A binder for this site had to satisfy two kinds of chemistry at once: aromatic and aliphatic side chains that are best buried, and, right beside them, acids, amides and exposed backbone that need polar partners when water leaves. The target was a probable nicotinate-nucleotide adenylyltransferase from Cyanophyceae, and the binder was a nanobody.

Here is the target: MQIALFGMSADPPHRGHGRVLRWLARHFDHVAVWAADNPYKQHQCPLRDRQAMLKLMIQDLPVPPGRIALYEELSHRHSLVSAQQARERWPQAELTLIVGADLVEQLPHWYKAAELFQLANILVMPRPGYRPSDQALAAIRQQGGQVAIAETLKTFEVSSSYYRQTEDAQALPTAVRAYINQRNLYPCTASSKEKQAIS

And here is the starting binder: DVQLVESGGGVVQPGGSLRLSCVASGYTFSISGMGWYRQAPGKEREKVAHILRIGILFYADSAKGRFTISRDESKNTVYLQMNSLRPEDTAAYYCRAFDSLGDGSYWGQGTLVTVSS

The predicted pose of the binder on its target:
């Protein structure tokens, strides 16, 4: 199988994420998704709420059943650990790690990046305002990484930051918006922080 | 079942070119991606190039800019055009195809490439 590995902050998930996931579903046999637990990002909402919102968005996507699935066990601080877990689950699959263009400059400096590159190809998703340098792409390759850019994917102006600033309901899938309203998220409450700490 | 047969290997001088072919037969509509691997004597098998179903291409650093992977779906064939060959490119070259319905894959028997003066 050709499997896309896609860790997202999903804070909140938005229609731009949905379009990327639909594009991946056409290019891969399976899309394994998780809510990222990135130590270098300040997540506004707890992992549990971000996972729930991501699951709701996936359920509403117009893709074949089971083409895209959420894997809570892939939510690790390091992408290497996520890729190792994926290799254990799919011993013979070709794995491709999906990264936004905003992360390409950091990628050679990630935890044991050379080992990550032995486990998965790197597919860069274009983002407005971010153009990976030739030097950063070369650095990935020099560490044994195989990297390509998804040049056929059209970019969108919607981001999680855009939603948090504007509260534009059209930025979010209907089910994600309903979850946010029910849970009274953005801002996230002290009870949400307490639930995250207990897990 | 899928069978893969590589061809186009041989002996070539440094700076020369070769074109490898891998023909898939059998239940080929289950194939979701194909790639080229190589193994030099006493070394581990390494990925050289890979093509996804819709034509996204991946290359190893050693191949980037010198090798080109391509696919002819009408002939169930994947190619590796190898230019500017170097002695360190000497290896057995293997085709691999991935099954879309399972986590399994198929391998060819390999074709030998020797780059020597």
């Amino acid at each position: 199988m050709q499997i896309a590995l896609f860790g997202m902050s999903a804070d909140p998930p938005h229609r731009g994420h949905g379009r990327v996931l639909r594009w991946l579903a056409r290019h891969f046999d399976h899309v394994a998704v998780w809510a990222a637990d990135n130590p270098y990002k300040q997540h506004q909402c707890p992992l549990r709420d971000r996972q729930a919102m991501l699951k709701l968005m996936i359920q509403d996507l117009p893709v074949p059943p089971g083409r895209i699935a959420l894997y809570e066990e892939l939510s690790h601080r390091h992408s290497l650990v996520s890729a190792q877990q994926a290799r254990e689950r799919w011993p013979q699959a070709e794995l491709t790690l999906i990264v936004g263009a905003d992360l390409v400059e950091q990628l050679p400096h990630w935890y044991k990046a050379a080992e990550l590159f032995q486990l998965a190809n790197i597919l860069v998703m274009p983002r407005p305002g971010y153009r990976p340098s030739d030097q950063a792409l070369a650095a990935i390759r020099q560490q044994g990484g195989q990297v390509a850019i998804a040049e056929t994917l059209k970019t969108f102006e919607v981001s999680s930051s855009y939603y948090r600033q504007t509260e534009d309901a059209q930025a979010l899938p209907t089910a994600v918006r309903a979850y946010i309203n029910q849970r009274n998220l953005y801002p996230c409450t002290a009870s949400s922080k307490e639930k995250q700490a207990i897990s | 079942d899928v069978q893969l047969v590589e061809s186009g290997g041989g002996v070539v001088q440094p700076g020369g070119s070769l074109r490898l072919s891998c023909v898939a037969s059998g239940y080929t509509f289950s194939i979701s991606g194909m790639g080229w691997y190589r193994q030099a004597p006493g070394k581990e098998r390494e990925k050289v190039a890979h093509i996804l179903r819709i034509g996204i291409l991946f290359y190893a650093d050693s191949a980037k800019g010198r090798f080109t992977i391509s696919r002819d779906e009408s002939k169930n064939t994947v190619y590796l055009q190898m230019n500017s060959l170097r002695p360190e490119d000497t290896a057995a070259y293997y085709c691999r195809a991935f099954d879309s319905l399972g986590d399994g894959s198929y391998w060819g028997q390999g074709t030998l490439v020797t780059v020597s003066s």

Every structure and binding change you will meet was computed, and none was confirmed by measurement. I number each chain sequentially, without an antibody scheme.

Initially, the binder's CDR2 lay across target W23, H27, F28 and neighbouring strands. Its CDR3 met target M1 and the stretch from W90 to E94, while framework K47 formed a salt bridge with target E94. Each step mutated the parent sequence, meaning the best design so far.

With G33->N and G104->S, binding was predicted to be far poorer. The binder could no longer be placed reliably. Its glycines had only grazed target Q2, M1 and Q92, so perhaps one supplied needed room or backbone flexibility.

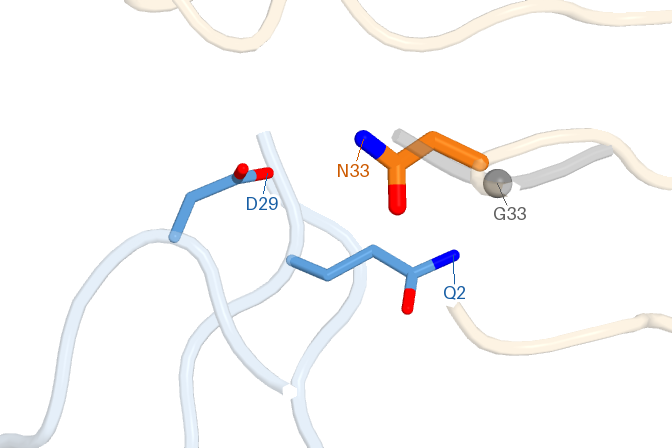
G33->N near target Q2 and D29, with the old side chain gray, the new one orange and target residues blue. Dashes in these pictures mark polar contacts in a single prediction; the text follows the consensus of the predictions, so the two can differ.

Next came S32->N, D103->N and G104->T, which the model said left the interface about as strong. Binder N32 kept the hydrogen bond to target D29. Position 103 left target W90 and P91, and binder R53 lost its salt bridge, at no evident net cost.

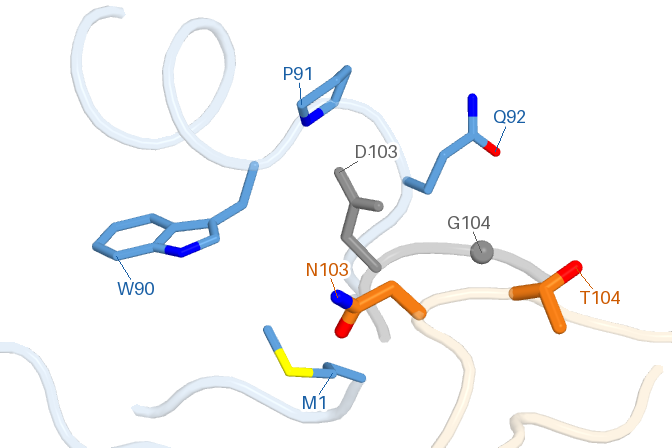
D103->N and G104->T near target M1, W90, P91 and Q92.

In the predictions, F58->M with D103->F appeared to compromise binding severely. No dependable pose emerged. Binder F58 had covered target N121, L123 and Q146 through A148, and flexible methionine may replace that flat ring poorly, although either mutation could have been responsible.

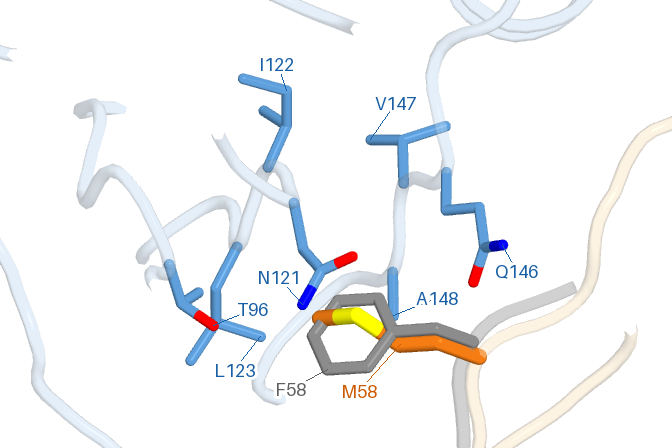
F58->M near target N121, L123 and Q146 through A148.

I54->R with S100->I left an about equally good binder, as modelled. Arginine rested on target H27 as isoleucine had, and binder position 100 stayed at the fringe, giving its new hydrophobic side chain little to cover.

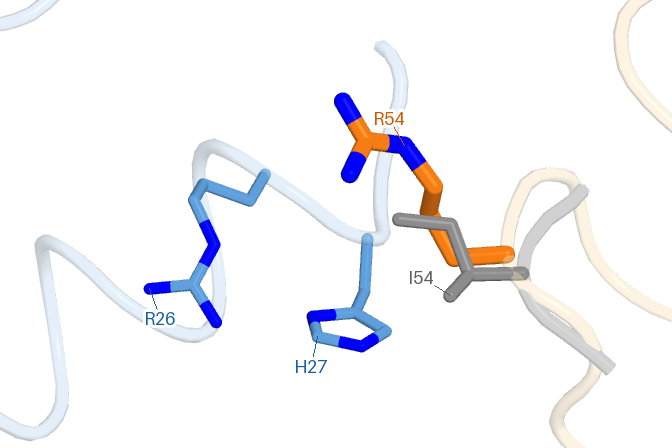
I54->R near target R26 and H27.

Within the binder, G102->S greatly increased predicted affinity, and it entered the parent sequence. The backbone hydrogen bond to target M1 persisted, binder F98 gained contact with target A93, and the R53 salt bridge to target D29 disappeared. Those contacts hardly explain so large a gain; possibly replacing glycine steadied the loop.

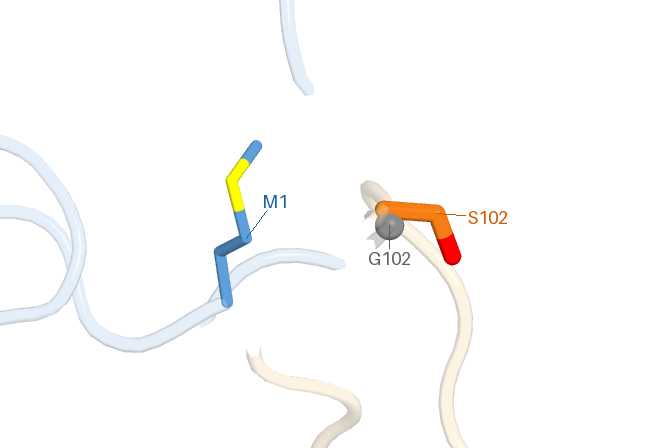
G102->S beside target M1.

G33->D left the binder's predicted hold far looser than the parent's. Glycine had just brushed target Q2, and with aspartate no convincing complex formed. Both replacements tried here ended this way, suggesting little room for a side chain.

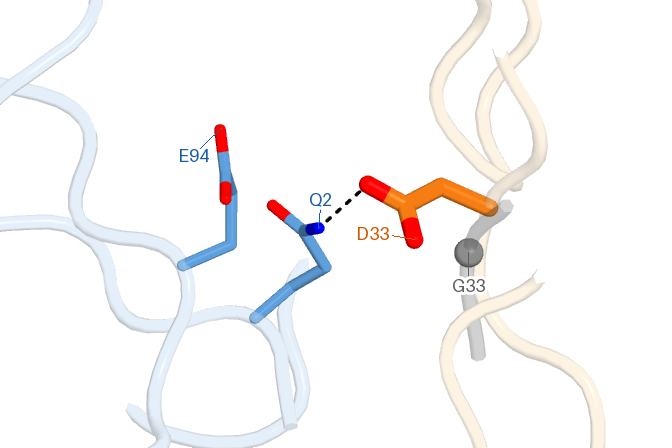
G33->D near target Q2 and E94.

With D103->M, binding was expected to be poorer. By now the binder's aspartate was hydrogen bonding to the backbone of target Q92 and A93. Methionine kept only the contact with target W90, and binder S102 lost its bond to target M1. I infer that this polar loop edge suited a long, greasy side chain badly.

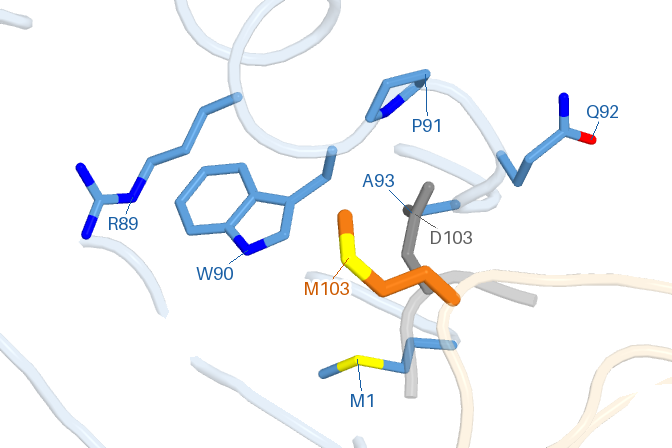
D103->M near target M1 and R89 through A93.

The model said L52->I strengthened the interface, and the mutation was kept. Both isomers lay against target Q2 and F28, but the neighbours shifted: binder R53 regained its salt bridge and replaced I54 against target H27, while binder I56 reached target F28. Branching nearer the backbone may have adjusted how CDR2 sat.

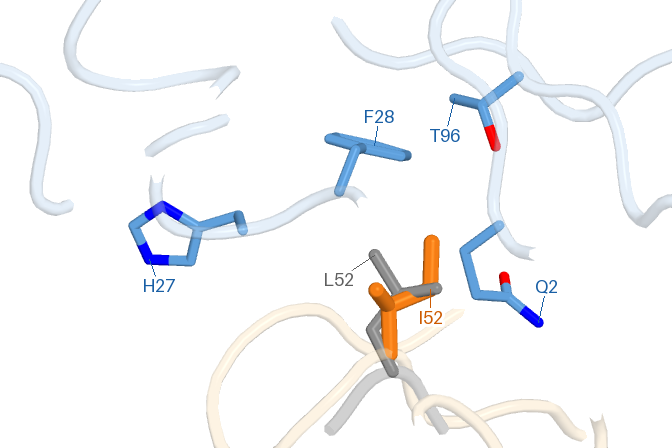
L52->I near target Q2, H27, F28 and T96.

H50->N appeared neutral in the calculations. The binder's histidine had hydrogen bonded to target Q2 and leaned on E94; asparagine bonded to E94 instead. That looked like an even trade, and the parent sequence stayed.

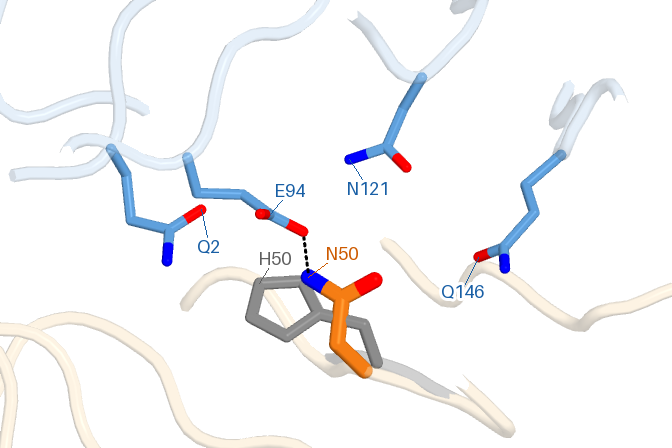
H50->N near target Q2 and E94.

I54->K, L57->I and S102->R together left a stronger predicted binder, and all were carried forward. Lysine restored contact with target H27, binder I57 still only skimmed target A148, and R102 gave up the backbone bond to target M1. Binder F58 also reached target T96. No single mutation could claim the gain.

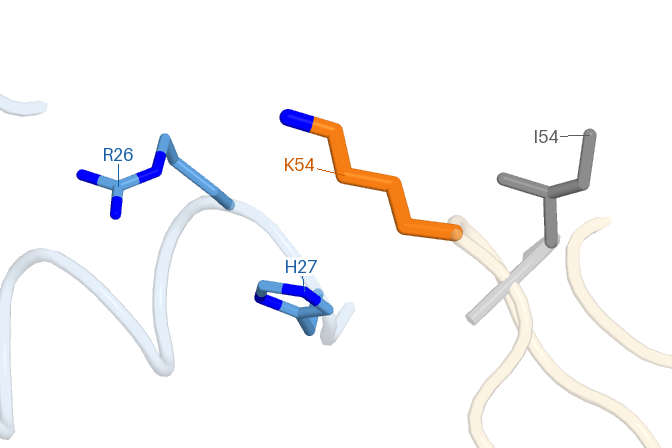
I54->K near target R26 and H27.

Combining S32->Y, F98->H and D103->M sharply decreased computed affinity. The pose became uncertain. The parent had used these binder positions to bond to target D29, cover A93 and E94, and engage the backbone around Q92. Methionine had already been unfavourable alone, but the other mutations may have added to the damage.

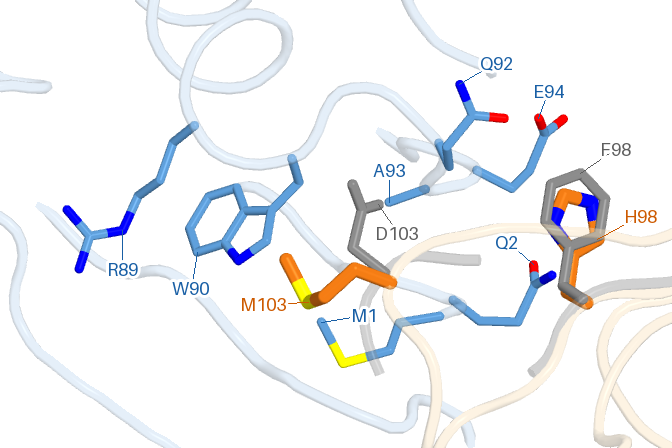
D103->M and F98->H, laid onto the parent's pose, near target W90, Q92, A93 and E94.

S32->Q with H50->Y left the modelled hold much looser. Glutamine lost the hydrogen bond to target D29, although tyrosine kept contact with target Q2 and E94. Both side chains had grown, so crowding was plausible, but their effects were not separated.

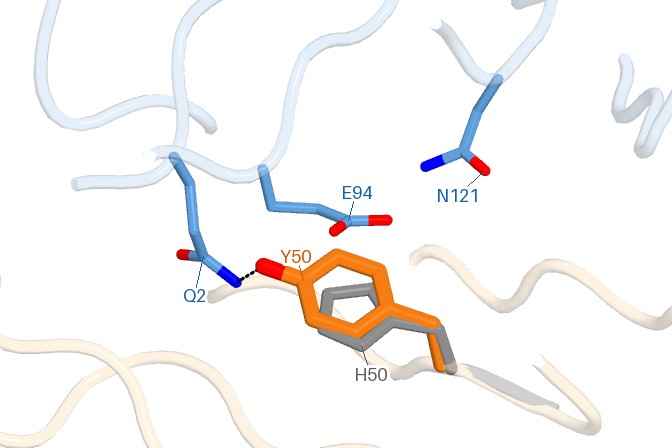
H50->Y near target Q2, E94 and N121.

With R53->G and D103->S, binding was predicted to be comparable. The salt bridge to target D29 and the bonds to the Q92 and A93 backbone vanished. New hydrogen bonds, from binder S100 to target D29 and binder A60 to target Q146, may have compensated. So aspartate at 103 was not indispensable, though the parent retained it.

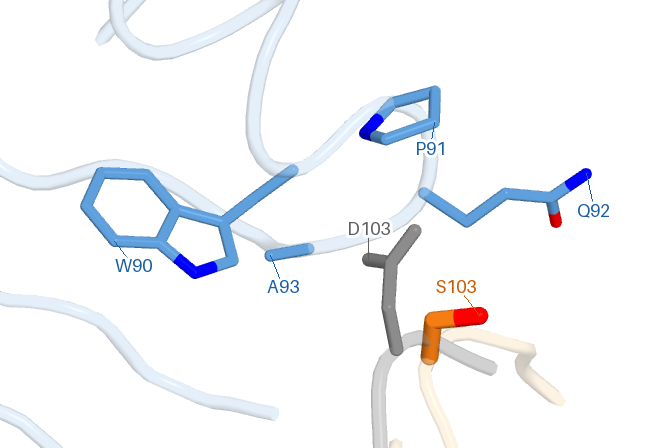
D103->S near target W90 through A93.

According to the model, S100->K left the strength of the interface intact. Lysine, like serine, only brushed target M1 and D29; a positive charge near that acid produced no salt bridge.

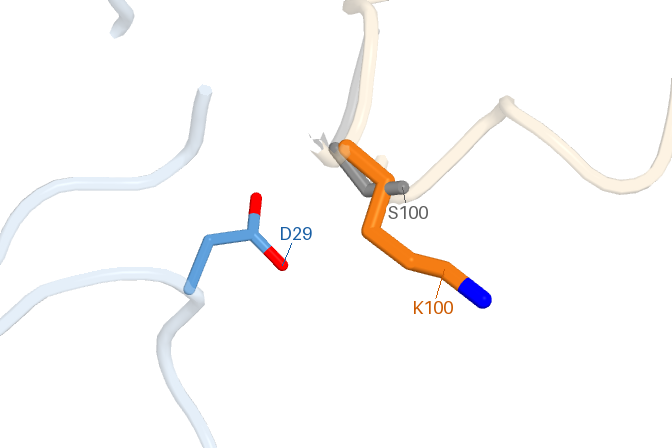
S100->K near target D29.

S100->R appeared neutral for predicted binding. Arginine did settle against target D29, again without a salt bridge, and perhaps remained too exposed to water to matter. Neither mutation at 100 was kept.

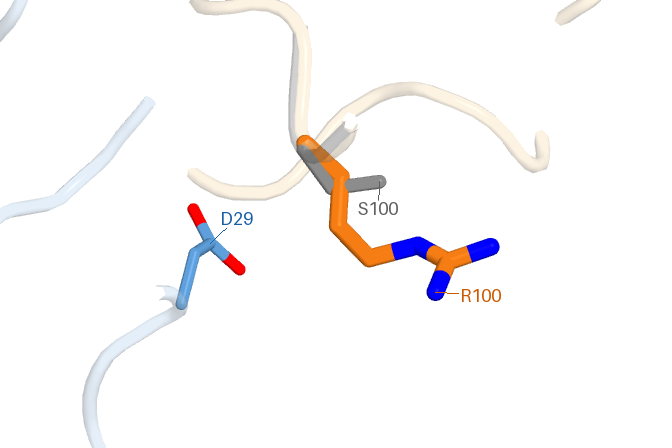
S100->R near target D29.

F58->R with F98->L left a far weaker binder in the model. It found no trustworthy pose. Binder F58 had covered the target strands around N121 and V147, and F98 had covered target A93 and E94. Losing broad aromatic surfaces was a likely cause, though I cannot apportion it.

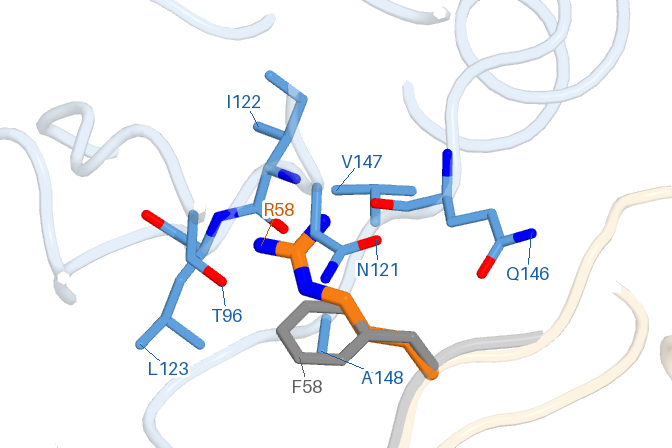
F58->R, laid onto the parent's pose, near target T96, N121 and Q146 through A148.

I52->V did not appreciably alter predicted affinity and was not retained. Valine still touched target Q2 and F28, and binder I56 regained contact with F28, possibly making up for the missing carbon.

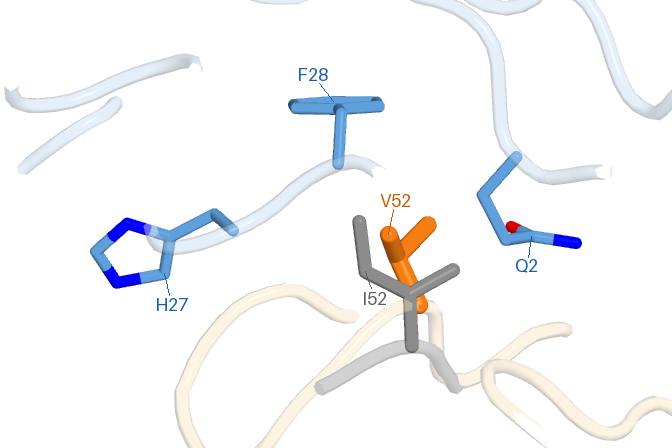
I52->V near target Q2, H27 and F28.

H50->S with I52->L left the predicted hold tighter, and both were adopted. Serine hydrogen bonded to target E94 in place of histidine's bond to Q2, while leucine kept target Q2 and F28. Binder K47 added a backbone hydrogen bond with target Q146, S105 bonded to target Q92, and I56 met target F28. Leucine had earlier lost to isoleucine, so either serine drove the gain or the preference at 52 depended on its surroundings.

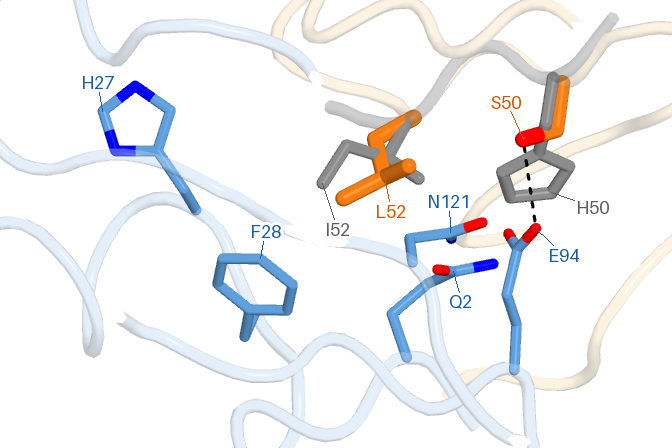
I52->L and H50->S near target Q2, F28 and E94.

That step gave the best design overall: DVQLVESGGGVVQPGGSLRLSCVASGYTFSISGMGWYRQAPGKEREKVASILRKGIIFYADSAKGRFTISRDESKNTVYLQMNSLRPEDTAAYYCRAFDSLRDGSYWGQGTLVTVSS

It carried H50->S, I54->K, L57->I and G102->R, the last by way of serine. Its interface was confidently modelled, and its predicted binding was far better than at the start.

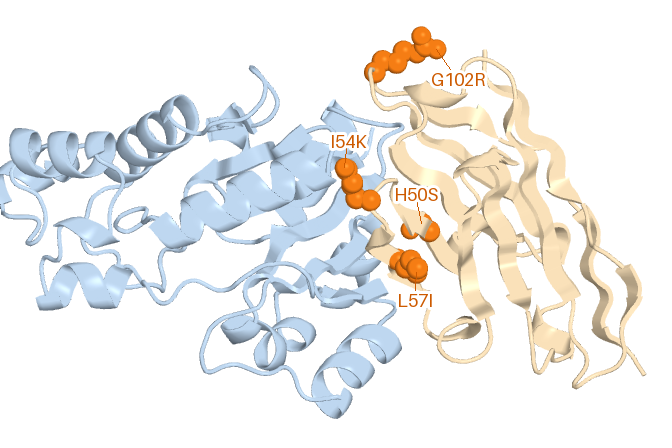
The whole final complex, with the target pale blue, the binder pale orange and side chains that differ from the start as orange spheres.

So what did this target want? The predictions favoured a hydrophobic core: aliphatic binder residues at 52 and 56 around target F28, with F58 on the target strands and F98 over target A93 and E94, although those rings were only ever changed alongside other residues. Around that core they favoured compact polar groups: binder S32 for target D29, S50 for target E94, and D103 for the target backbone at Q92 and A93. Framework K47 supplied a salt bridge to target E94 but was never varied.

They also favoured glycine at binder position 33 and serine or arginine at 102, while extra charge at 100 bought nothing. The things to avoid were a side chain at 33, a bulky hydrophobe at 103, enlarging 32 and 50 together, and combinations that gave up either of those phenylalanines.